Designing a minibinder against a MEDS domain protein

How do you recognize the edge of a β-strand? Its backbone offers hydrogen bonds that many strands could satisfy, so a specific partner must also suit the hydrophobic and charged side chains alongside. That is our problem with this MEDS domain-containing protein from Methanospirillum. All the structures and binding effects we will discuss are computed rather than measured.

Here is the target: MTGQFITIPKNGFSIFIGSRDFLTGILANIGERFRSGSLLYIHNTAELPYQESLSTVHHRIEFRQERNIIDIIAMLETNPSRFVIIEYSPDWFIHNDEYIGPFGFVCRERSRRRQEVLLIAKYVDSCISELETMADKVVYVQDILTSSERCIPLMGKKTGQQPLFC

And here is our starting binder, 72 residues long: MRRLTPEELERIKRNMQKYLSEEAEGIRFLSQEGNTFYWRDADGNQYIVAVQEDEGKITIFIERNKADALEQ

Modelled complex:
């Protein structure tokens, strides 16, 4: 199974970047990782594409649609949930770059209080690159067929992508 | 079904070494176990690249674990 190699560390701040299919698989196993207590799911979408993946724990999840990064940071500082899933939205940081650091800091401080944070994203942008420096674990997953286009978009490089097979 | 050749695996190792050297200080290759490659940096952070082949699909996993997280 493709998801068995990668695990979510206990009491950590993790960032997982990959396709919808990969993230679906990771989230489907969250019930084994967190067997009791409340879960907080923060997003900024009208759709919840991973809601079916969370079915085993759905009744314990408080879903919060948040548009304002300042409100997210305040919530993360005080919310008692032992596991927080954050579905990254780049819109949170449009004209609000100064909150990337505070957001990452609050996520890290939660992990020090044994309150786990999992940030999921479908791609890496400059905000995600900055947050990576504060996370305990970062995982990138890319599906490549046996073709000539075997490039991995490795964000965090100021000069751009470097092809893995070239 | 196509398996990765030793030459392709060596290219992955070299390209990842180059990338990691631009992103972190003191990158040191530790070992390779099959399709999985391990590095560490000067701060003790671990970098893992795993290549998985399943039914003609190749999936590449790139994982960075901070040194503090490895102690847990």
């Amino acid at each position: 199974m493709t998801g068995q190699f990668i695990t979510i560390p206990k009491n950590g701040f993790s960032i997982f970047i990959g396709s919808r299919d990969f993230l679906t698989g990771i989230l489907a196993n969250i019930g084994e990782r967190f067997r009791s207590g409340s879960l907080l799911y923060i997003h900024n979408t009208a759709e919840l594409p991973y809601q079916e993946s969370l079915s085993t724990v759905h009744h314990r999840i408080e879903f919060r649609q948040e548009r304002n990064i300042i409100d997210i940071i305040a919530m993360l500082e005080t919310n008692p949930s032992r596991f927080v899933i954050i579905e990254y939205s780049p819109d949170w940081f449009i004209h609000n770059d100064e909150y990337i650091g505070p957001f990452g800091f609050v996520c890290r401080e939660r992990s020090r209080r044994r309150q786990e944070v999992l940030l999921i994203a479908k791609y890496v942008d400059s905000c995600i690159s900055e947050l990576e420096t504060m996370a305990d674990k970062v995982v990138y997953v890319q599906d490549i067929l046996t073709s000539s286009e075997r490039c991995i978009p490795l964000m965090g490089k100021k000069t751009g992508q470097q092809p893995l097979f070239c | 079904m196509r398996r990765l050749t030793p030459e392709e695996l060596e290219r992955i190792k070299r390209n990842m070494q180059k990338y990691l050297s631009e992103e972190a200080e003191g990158i040191r290759f530790l070992s390779q176990e099959g399709n999985t490659f391990y590095w560490r940096d000067a701060d003790g952070n671990q970098y893992i690249v795993a290549v998985q082949e399943d039914e003609g699909k190749i999936t590449i996993f790139i994982e960075r674990n901070k040194a503090d997280a490895l102690e847990q």

The binder lays its fourth strand along target residues Val138 to Ile144, while its first helix meets the target's C-terminal tail. A script chooses the replacements, and each candidate is built on, and compared with, the best design so far, which we call the parent.

1. It seems from the prediction that Ile62Tyr + Asn65Tyr, placed in the parent, is unfavorable to binding. On the fourth strand, Tyr62 keeps its backbone pairing with target Tyr140 and adds contact with Leu154. Tyr65 packs against and hydrogen-bonds to target Lys137, which asparagine only grazed. These added contacts do not explain the loss, and we keep the parent.

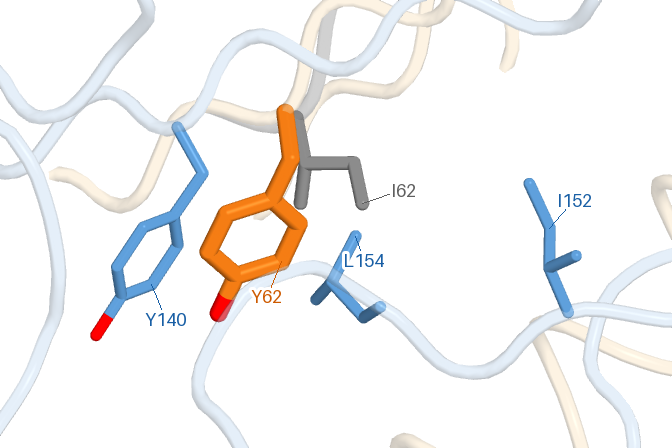
Ile62Tyr near target Tyr140, Ile152 and Leu154, with the old side chain gray, the new one orange and target residues blue. Only one of the repeated predictions is pictured each time, with dashes for its possible hydrogen bonds; the text follows the consensus of the predictions, so the two can differ.

2. As for Arg2Ala + Glu22Met, the binder ends up with weaker predicted binding. Neither original residue has a firm contact, and neither replacement makes one. Yet the binder shifts, and its Tyr19 leaves target Leu154 for Tyr140 and Gln142. That rearrangement may be the cost, though its cause is unclear.

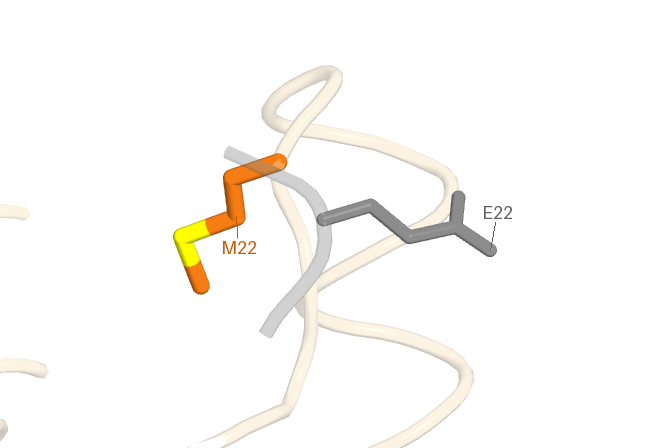
Glu22Met, with the old binder laid onto the new pose and no target residue near enough to draw.

3. The complex between the target and the Arg2His + Ile12Asn + Ala50Leu variant is predicted to be about as tight as the parent's. Position 2 stays out of contact, and Leu50 rests on target Phe5 as alanine did. In the first helix, polar Asn12 gives up hydrophobic contact with target Leu164 and Phe165, while binder Gly56 gains backbone pairing with target Thr146. Perhaps these changes cancel; the parent stays.

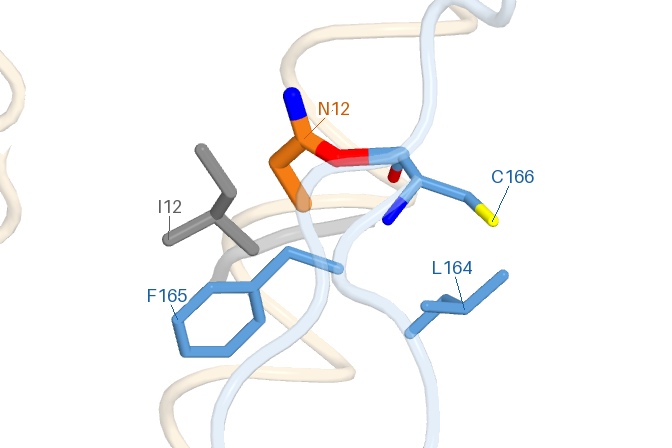
Ile12Asn beside target Leu164, Phe165 and Cys166.

4. The Glu63Leu + Lys66His variant probably binds far worse, according to the model. In the parent, Glu63 forms a salt bridge with target Lys137, and Lys66, just past the strand, hydrogen-bonds to the backbone of target Thr133 and Asp136. Leucine cannot pair charges, and histidine lacks lysine's reach. With no reliable placement for this variant, we cannot say which matters more.

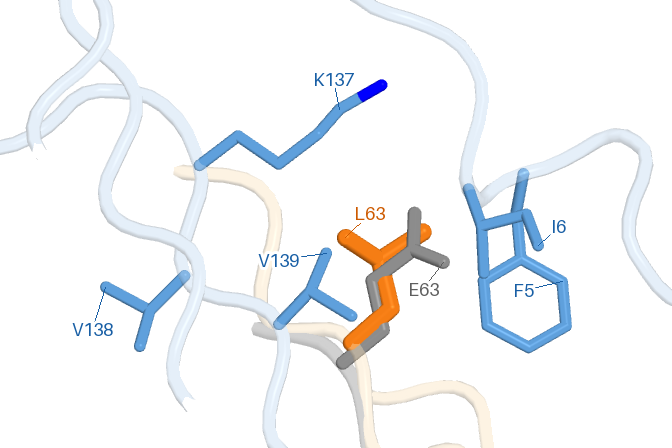
Glu63Leu with target Phe5, Ile6, Lys137 and Val139.

5. We compare Tyr19Gln + Ile62Thr + Arg64Tyr with the parent, and its predicted binding is worse. Gln19 still meets target Leu154 but loses Met155 and Lys157, while Thr62 preserves the contacts with target Tyr140. On the same strand, Tyr64 packs against target Val138 but drops arginine's hydrogen bonds to the backbone of Glu132 and Ala135. Arginine suits backbone carbonyls well, so that loss plausibly contributes.

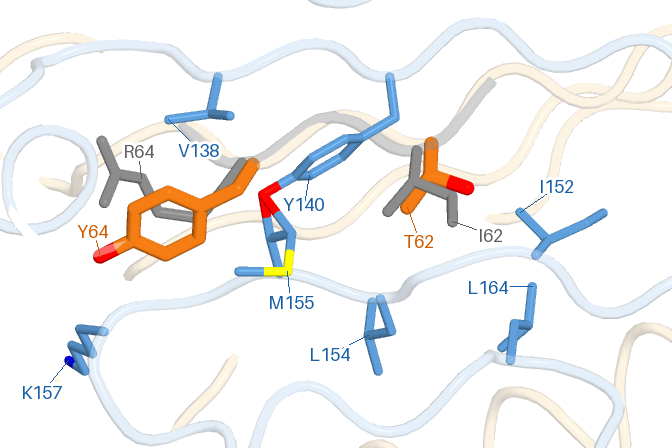
Arg64Tyr and Ile62Thr with target Val138, Tyr140, Leu154 and Met155.

6. The predicted effect of Ile58Leu + Phe61Tyr + Ala69Leu on target engagement is an improvement. Leu58 keeps its backbone bond to target Ile144 and adds packing against Thr146 and Ile152. Tyr61 holds target Ile6 and Val141, though it loses Phe5 and Phe22. In the second helix, Leu69 extends beyond target Asp136 to Pro9 and Lys137. Fuller packing at both ends of the strand may explain the gain, and all three replacements enter the new parent.

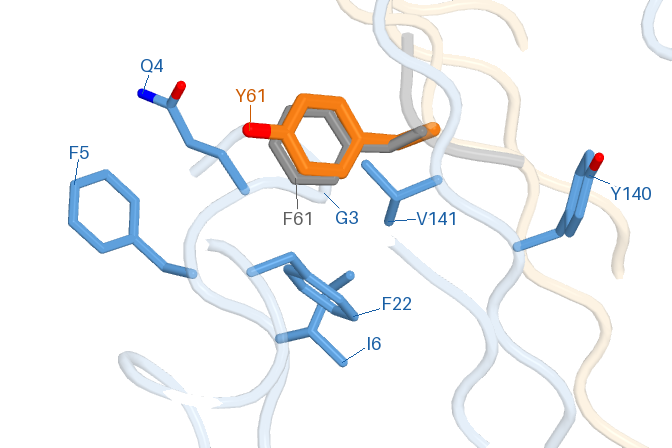
Phe61Tyr with target Phe5, Ile6, Phe22 and Val141.

7. It seems that Ile12Val + Arg64Tyr + Gln72Glu is unfavorable to predicted binding. Val12 trades target Ile152 for Phe165, and the binder's last residue loses only a glancing contact. Tyr64 again forfeits the bonds to target Glu132 and Ala135, and now binder Lys66 also lets go of target Thr133 and Ala135. We suspect this polar cluster, although the replacement at 64 is not isolated.

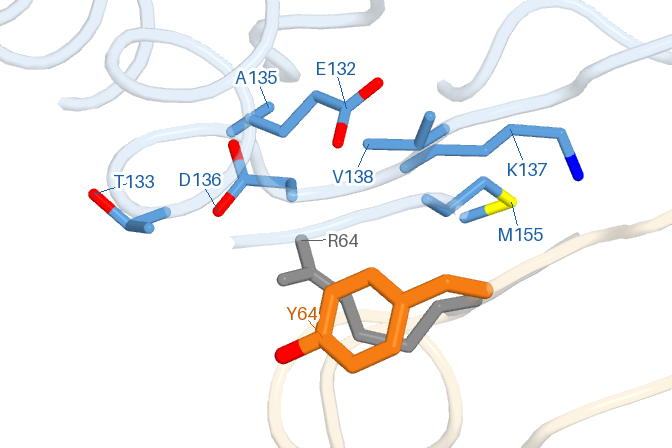
Arg64Tyr with target Glu132, Thr133, Ala135 and Val138.

8. As for Gly56Asn + Lys66Asn, the binder ends up binding far worse in the prediction. Gly56, in the loop before the strand, hydrogen-bonds to target Thr146; asparagine only brushes that region. Asn66 keeps target Asp136 but loses Thr133 and Ala135. The binder shifts, perhaps because both ends of its strand are loosened at once.

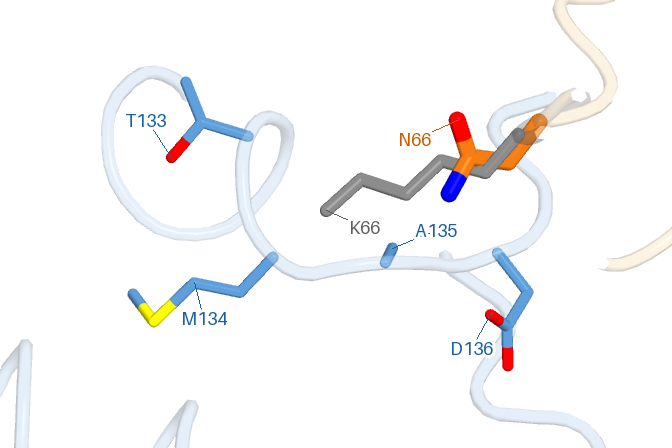
Lys66Asn beside target Thr133, Met134, Ala135 and Asp136.

9. The complex with the Lys57His + Leu69Glu + Gln72Tyr variant is predicted to be much looser than the parent's. His57 exchanges a salt bridge to target Asp143 for contact with Leu145, and Tyr72 finds little to hold. Glu69 loses all of leucine's packing on target Pro9, Asp136 and Lys137. A carboxylate is probably a poor neighbor for proline and aspartate, though the three effects cannot be separated.

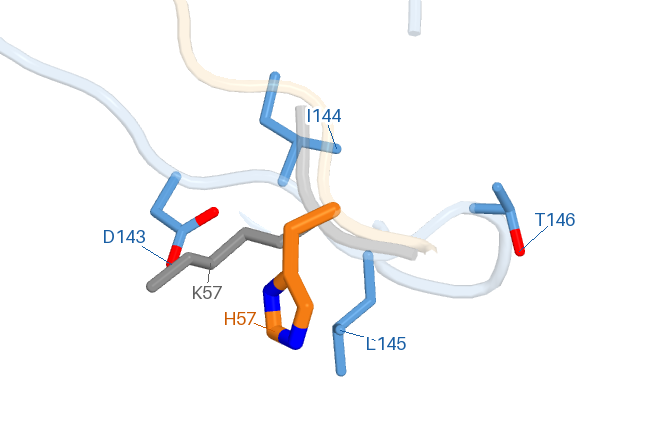
Lys57His with target Asp143, Leu145 and Thr146.

10. The Asn15Asp + Leu69Ala variant probably binds worse, by the calculation. Position 15, in the first helix, loses only faint contacts. Alanine at 69 still touches target Asp136 but falls short of Pro9 and Lys137. This reverses one replacement from candidate 6 and suggests that bulk is useful here.

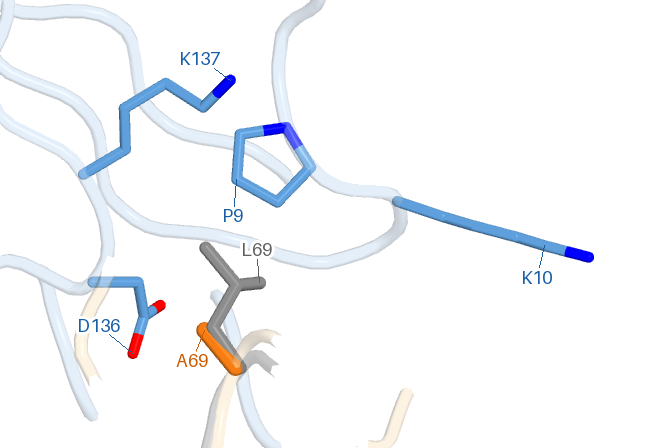
Leu69Ala with target Pro9, Asp136 and Lys137.

11. Set against the parent, Ser31Arg + Asn65Tyr + Lys66Ser is predicted to bind worse. Position 31 stays clear of the target. Tyr65 adds packing to the hydrogen bond that asparagine now makes with target Lys137. Ser66 bonds to target Asp136 but loses Thr133 and Ala135, so its short reach may outweigh anything the tyrosine adds.

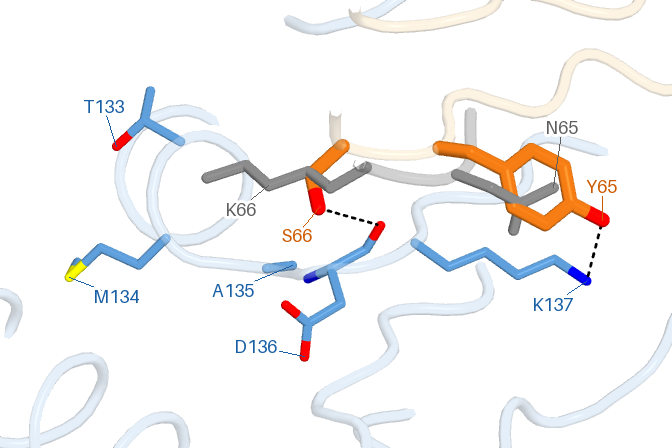
Lys66Ser and Asn65Tyr beside target Thr133, Ala135, Asp136 and Lys137.

12. The predicted effect of Met16Leu + Arg64Lys on target engagement is a reduction. Position 16 hardly meets the target with either side chain. Lys64 retains the positive charge and the strand pairing with target Val138, yet loses the bonds to Glu132 and Ala135. Binder Asn65 also releases target Lys137. Charge alone appears insufficient: arginine's broad guanidinium group can bridge carbonyls in a way that lysine's amine may not.

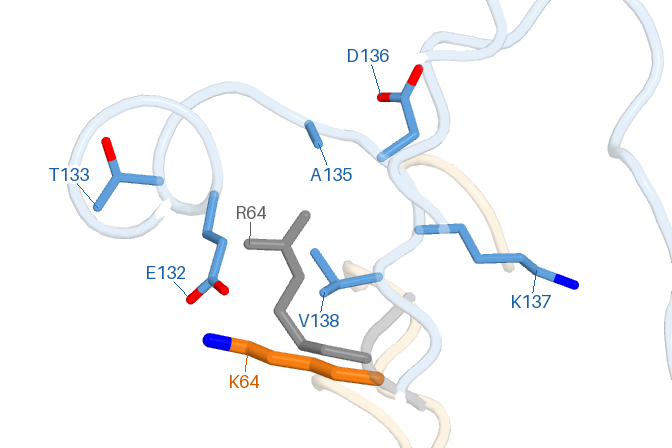
Arg64Lys with target Glu132, Ala135 and Val138.

13. It seems from the model that Asn65Phe + Lys66Thr is unfavorable to binding. Phe65 lies against target Lys137, but its ring cannot make asparagine's hydrogen bond. Thr66 keeps target Asp136 while losing Thr133 and Ala135. New contacts elsewhere do not compensate, which again points to the polar bonds at this end of the strand.

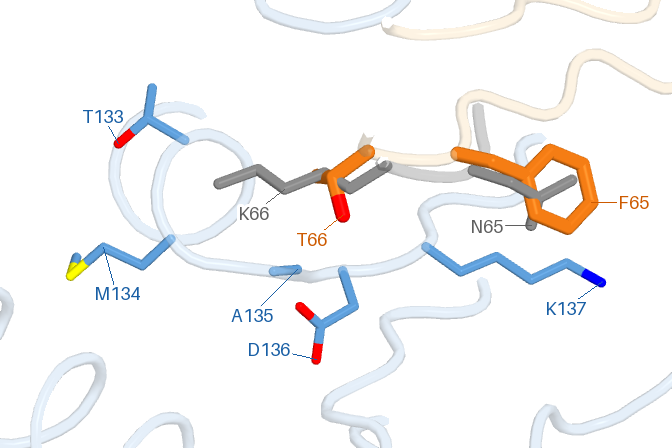
Lys66Thr and Asn65Phe beside target Thr133, Ala135, Asp136 and Lys137.

14. As for Asn15Asp + Lys66Ser + Leu69Ala, the binder ends up with poorer predicted binding. Asp15 picks up target Phe165, but Ser66 retains only its backbone pairing with target Asp136, and Ala69 loses target Pro9 and Lys137. Shortening both side chains probably leaves too little contact around this target loop.

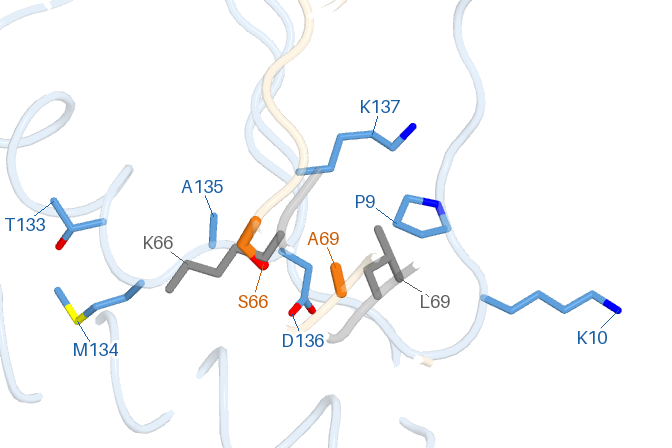
Lys66Ser and Leu69Ala with target Pro9, Thr133, Asp136 and Lys137.

15. The complex with the Arg11Leu + Gly56Ser + Tyr61Thr variant is expected to be far looser than the parent's. The binder adopts a different placement altogether. Ser56 pairs with target Val138 instead of Thr146, Thr61 leaves target Ile6 and Val141 for Gln142 and Ile144, and Leu11 makes only glancing contacts. The glycine, the aromatic ring or both may help keep the strand in position.

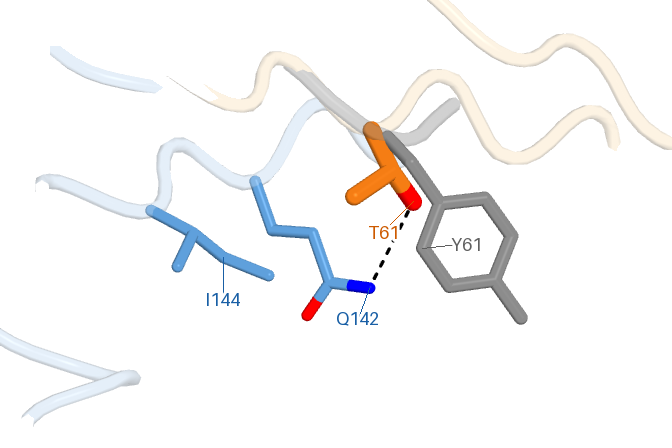
Tyr61Thr with target Gln142 and Ile144, the old binder laid onto the new pose.

16. The Lys57Ile + Leu69Tyr variant probably binds better, according to the prediction. Ile57 gives up the salt bridge with target Asp143 but still packs there, and its β-branched side chain suits a strand. Tyr69 covers target Pro9 and Asp136; aromatic rings often stack well on proline. Binder Asp68 gains a salt bridge to target Arg108, and Tyr61 reaches target Val139. We cannot divide the credit, and both replacements go into the new parent. Notice that losing the salt bridge at 57 is unlikely, by itself, to explain candidate 9.

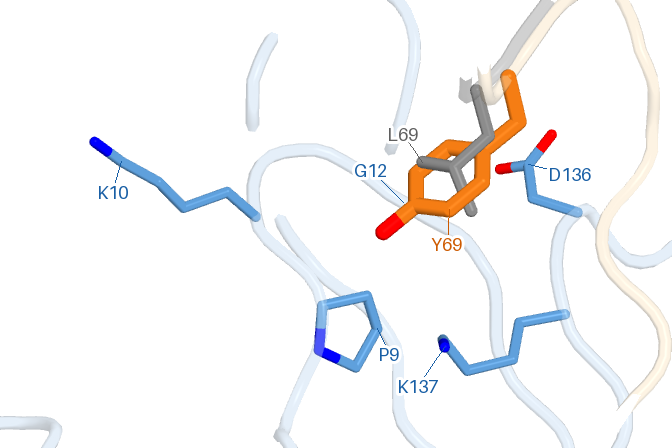
Leu69Tyr with target Pro9, Asp136 and Lys137.

17. We weigh Glu22Arg + Glu23Lys against the parent, and its predicted binding is about equivalent. Arg22 just grazes target Gln162, while Lys23 loses a faint contact with target Lys157. Reversing both charges probably matters little because this end of the first helix is so loosely engaged. The parent stays.

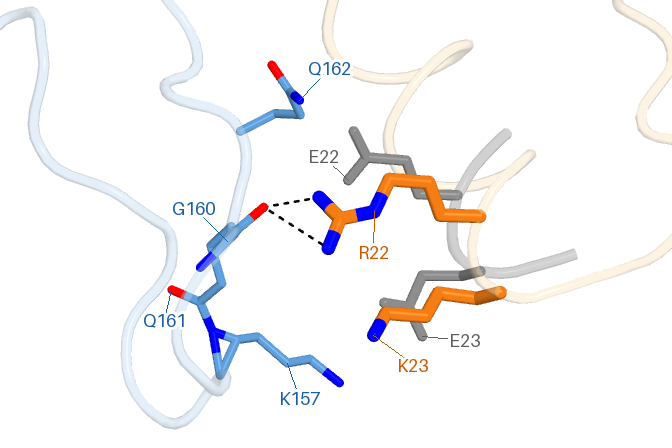
Glu22Arg and Glu23Lys near target Lys157, Gln161 and Gln162.

18. The predicted effect of Glu53Asp + Ile57Val + Tyr61His on target engagement is a decrease. The shorter Asp53 draws back from target Thr146, while Val57 still meets target Asp143. His61 keeps target Val141 but loses Phe5, Ile6 and Val139, and the salt bridge from binder Asp68 disappears. A smaller, more polar ring probably covers this hydrophobic patch poorly.

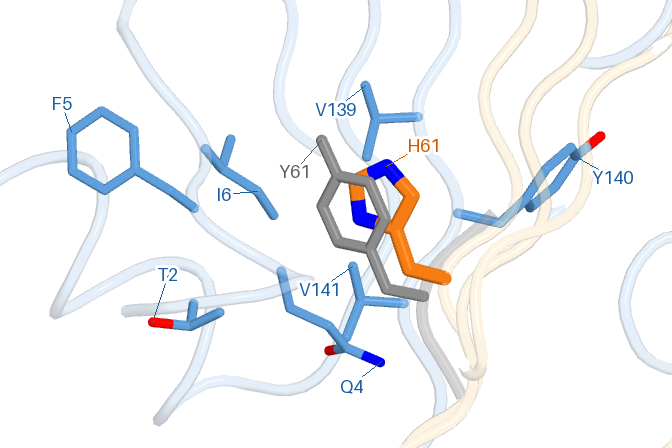
Tyr61His with target Phe5, Ile6, Val139 and Val141.

19. It seems that Arg2Leu + Glu8Tyr + Tyr69Phe is unfavorable to predicted binding. Leu2 and Tyr8 both settle on target Leu154, where their predecessors made no lasting contact, and the binder shifts. Phe69 keeps target Pro9 and Asp136 and adds Lys137, so its contacts reveal no defect. The new hydrophobic groups may draw the binder into a poorer position; we cannot simply blame the missing hydroxyl.

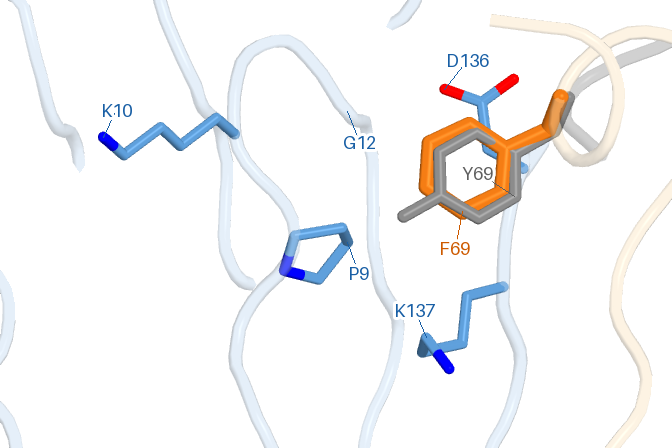
Tyr69Phe with target Pro9, Asp136 and Lys137.

Our best design is therefore candidate 16, which carries Lys57Ile + Ile58Leu + Phe61Tyr + Ala69Tyr relative to the start. It is predicted to bind far better than the starting design, with a confidently modelled interface.

Its sequence is: MRRLTPEELERIKRNMQKYLSEEAEGIRFLSQEGNTFYWRDADGNQYIVAVQEDEGILTIYIERNKADYLEQ

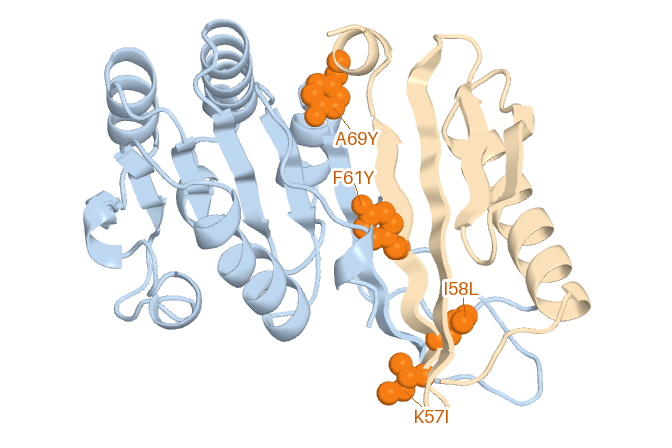
The whole final complex, with the target pale blue, the binder pale orange and the side chains that differ from the start as orange spheres.

So what does this target want? Remembering that our replacements always come in groups, the predictions favor a strand paired along target Val138 to Ile144 and secured at both ends. At one end, they favor binder Gly56 against target Thr146, followed by Ile57 and Leu58. In the middle, they favor a large aromatic residue at binder position 61, here tyrosine, over target Phe5, Ile6, Val139 and Val141.

At the other end, they favor polar side chains: binder Glu63 and Asn65 for target Lys137, Arg64 for the backbone of target Glu132 and Ala135, and Lys66 for that of target Thr133. Just beyond, binder Asp68 can pair with target Arg108, and position 69 wants a bulky, uncharged side chain such as tyrosine against target Pro9.

The predictions argue against replacing Gly56 or Arg64, shortening Lys66, shrinking the ring at 61, or putting alanine or glutamate at 69. Binder positions 22 and 23 appear to tolerate positive charge, but adding hydrophobic groups near the binder's N-terminus may displace it. Extra contacts alone do not guarantee better predicted binding; the favored designs add packing while preserving the hydrogen bonds at both ends of the strand.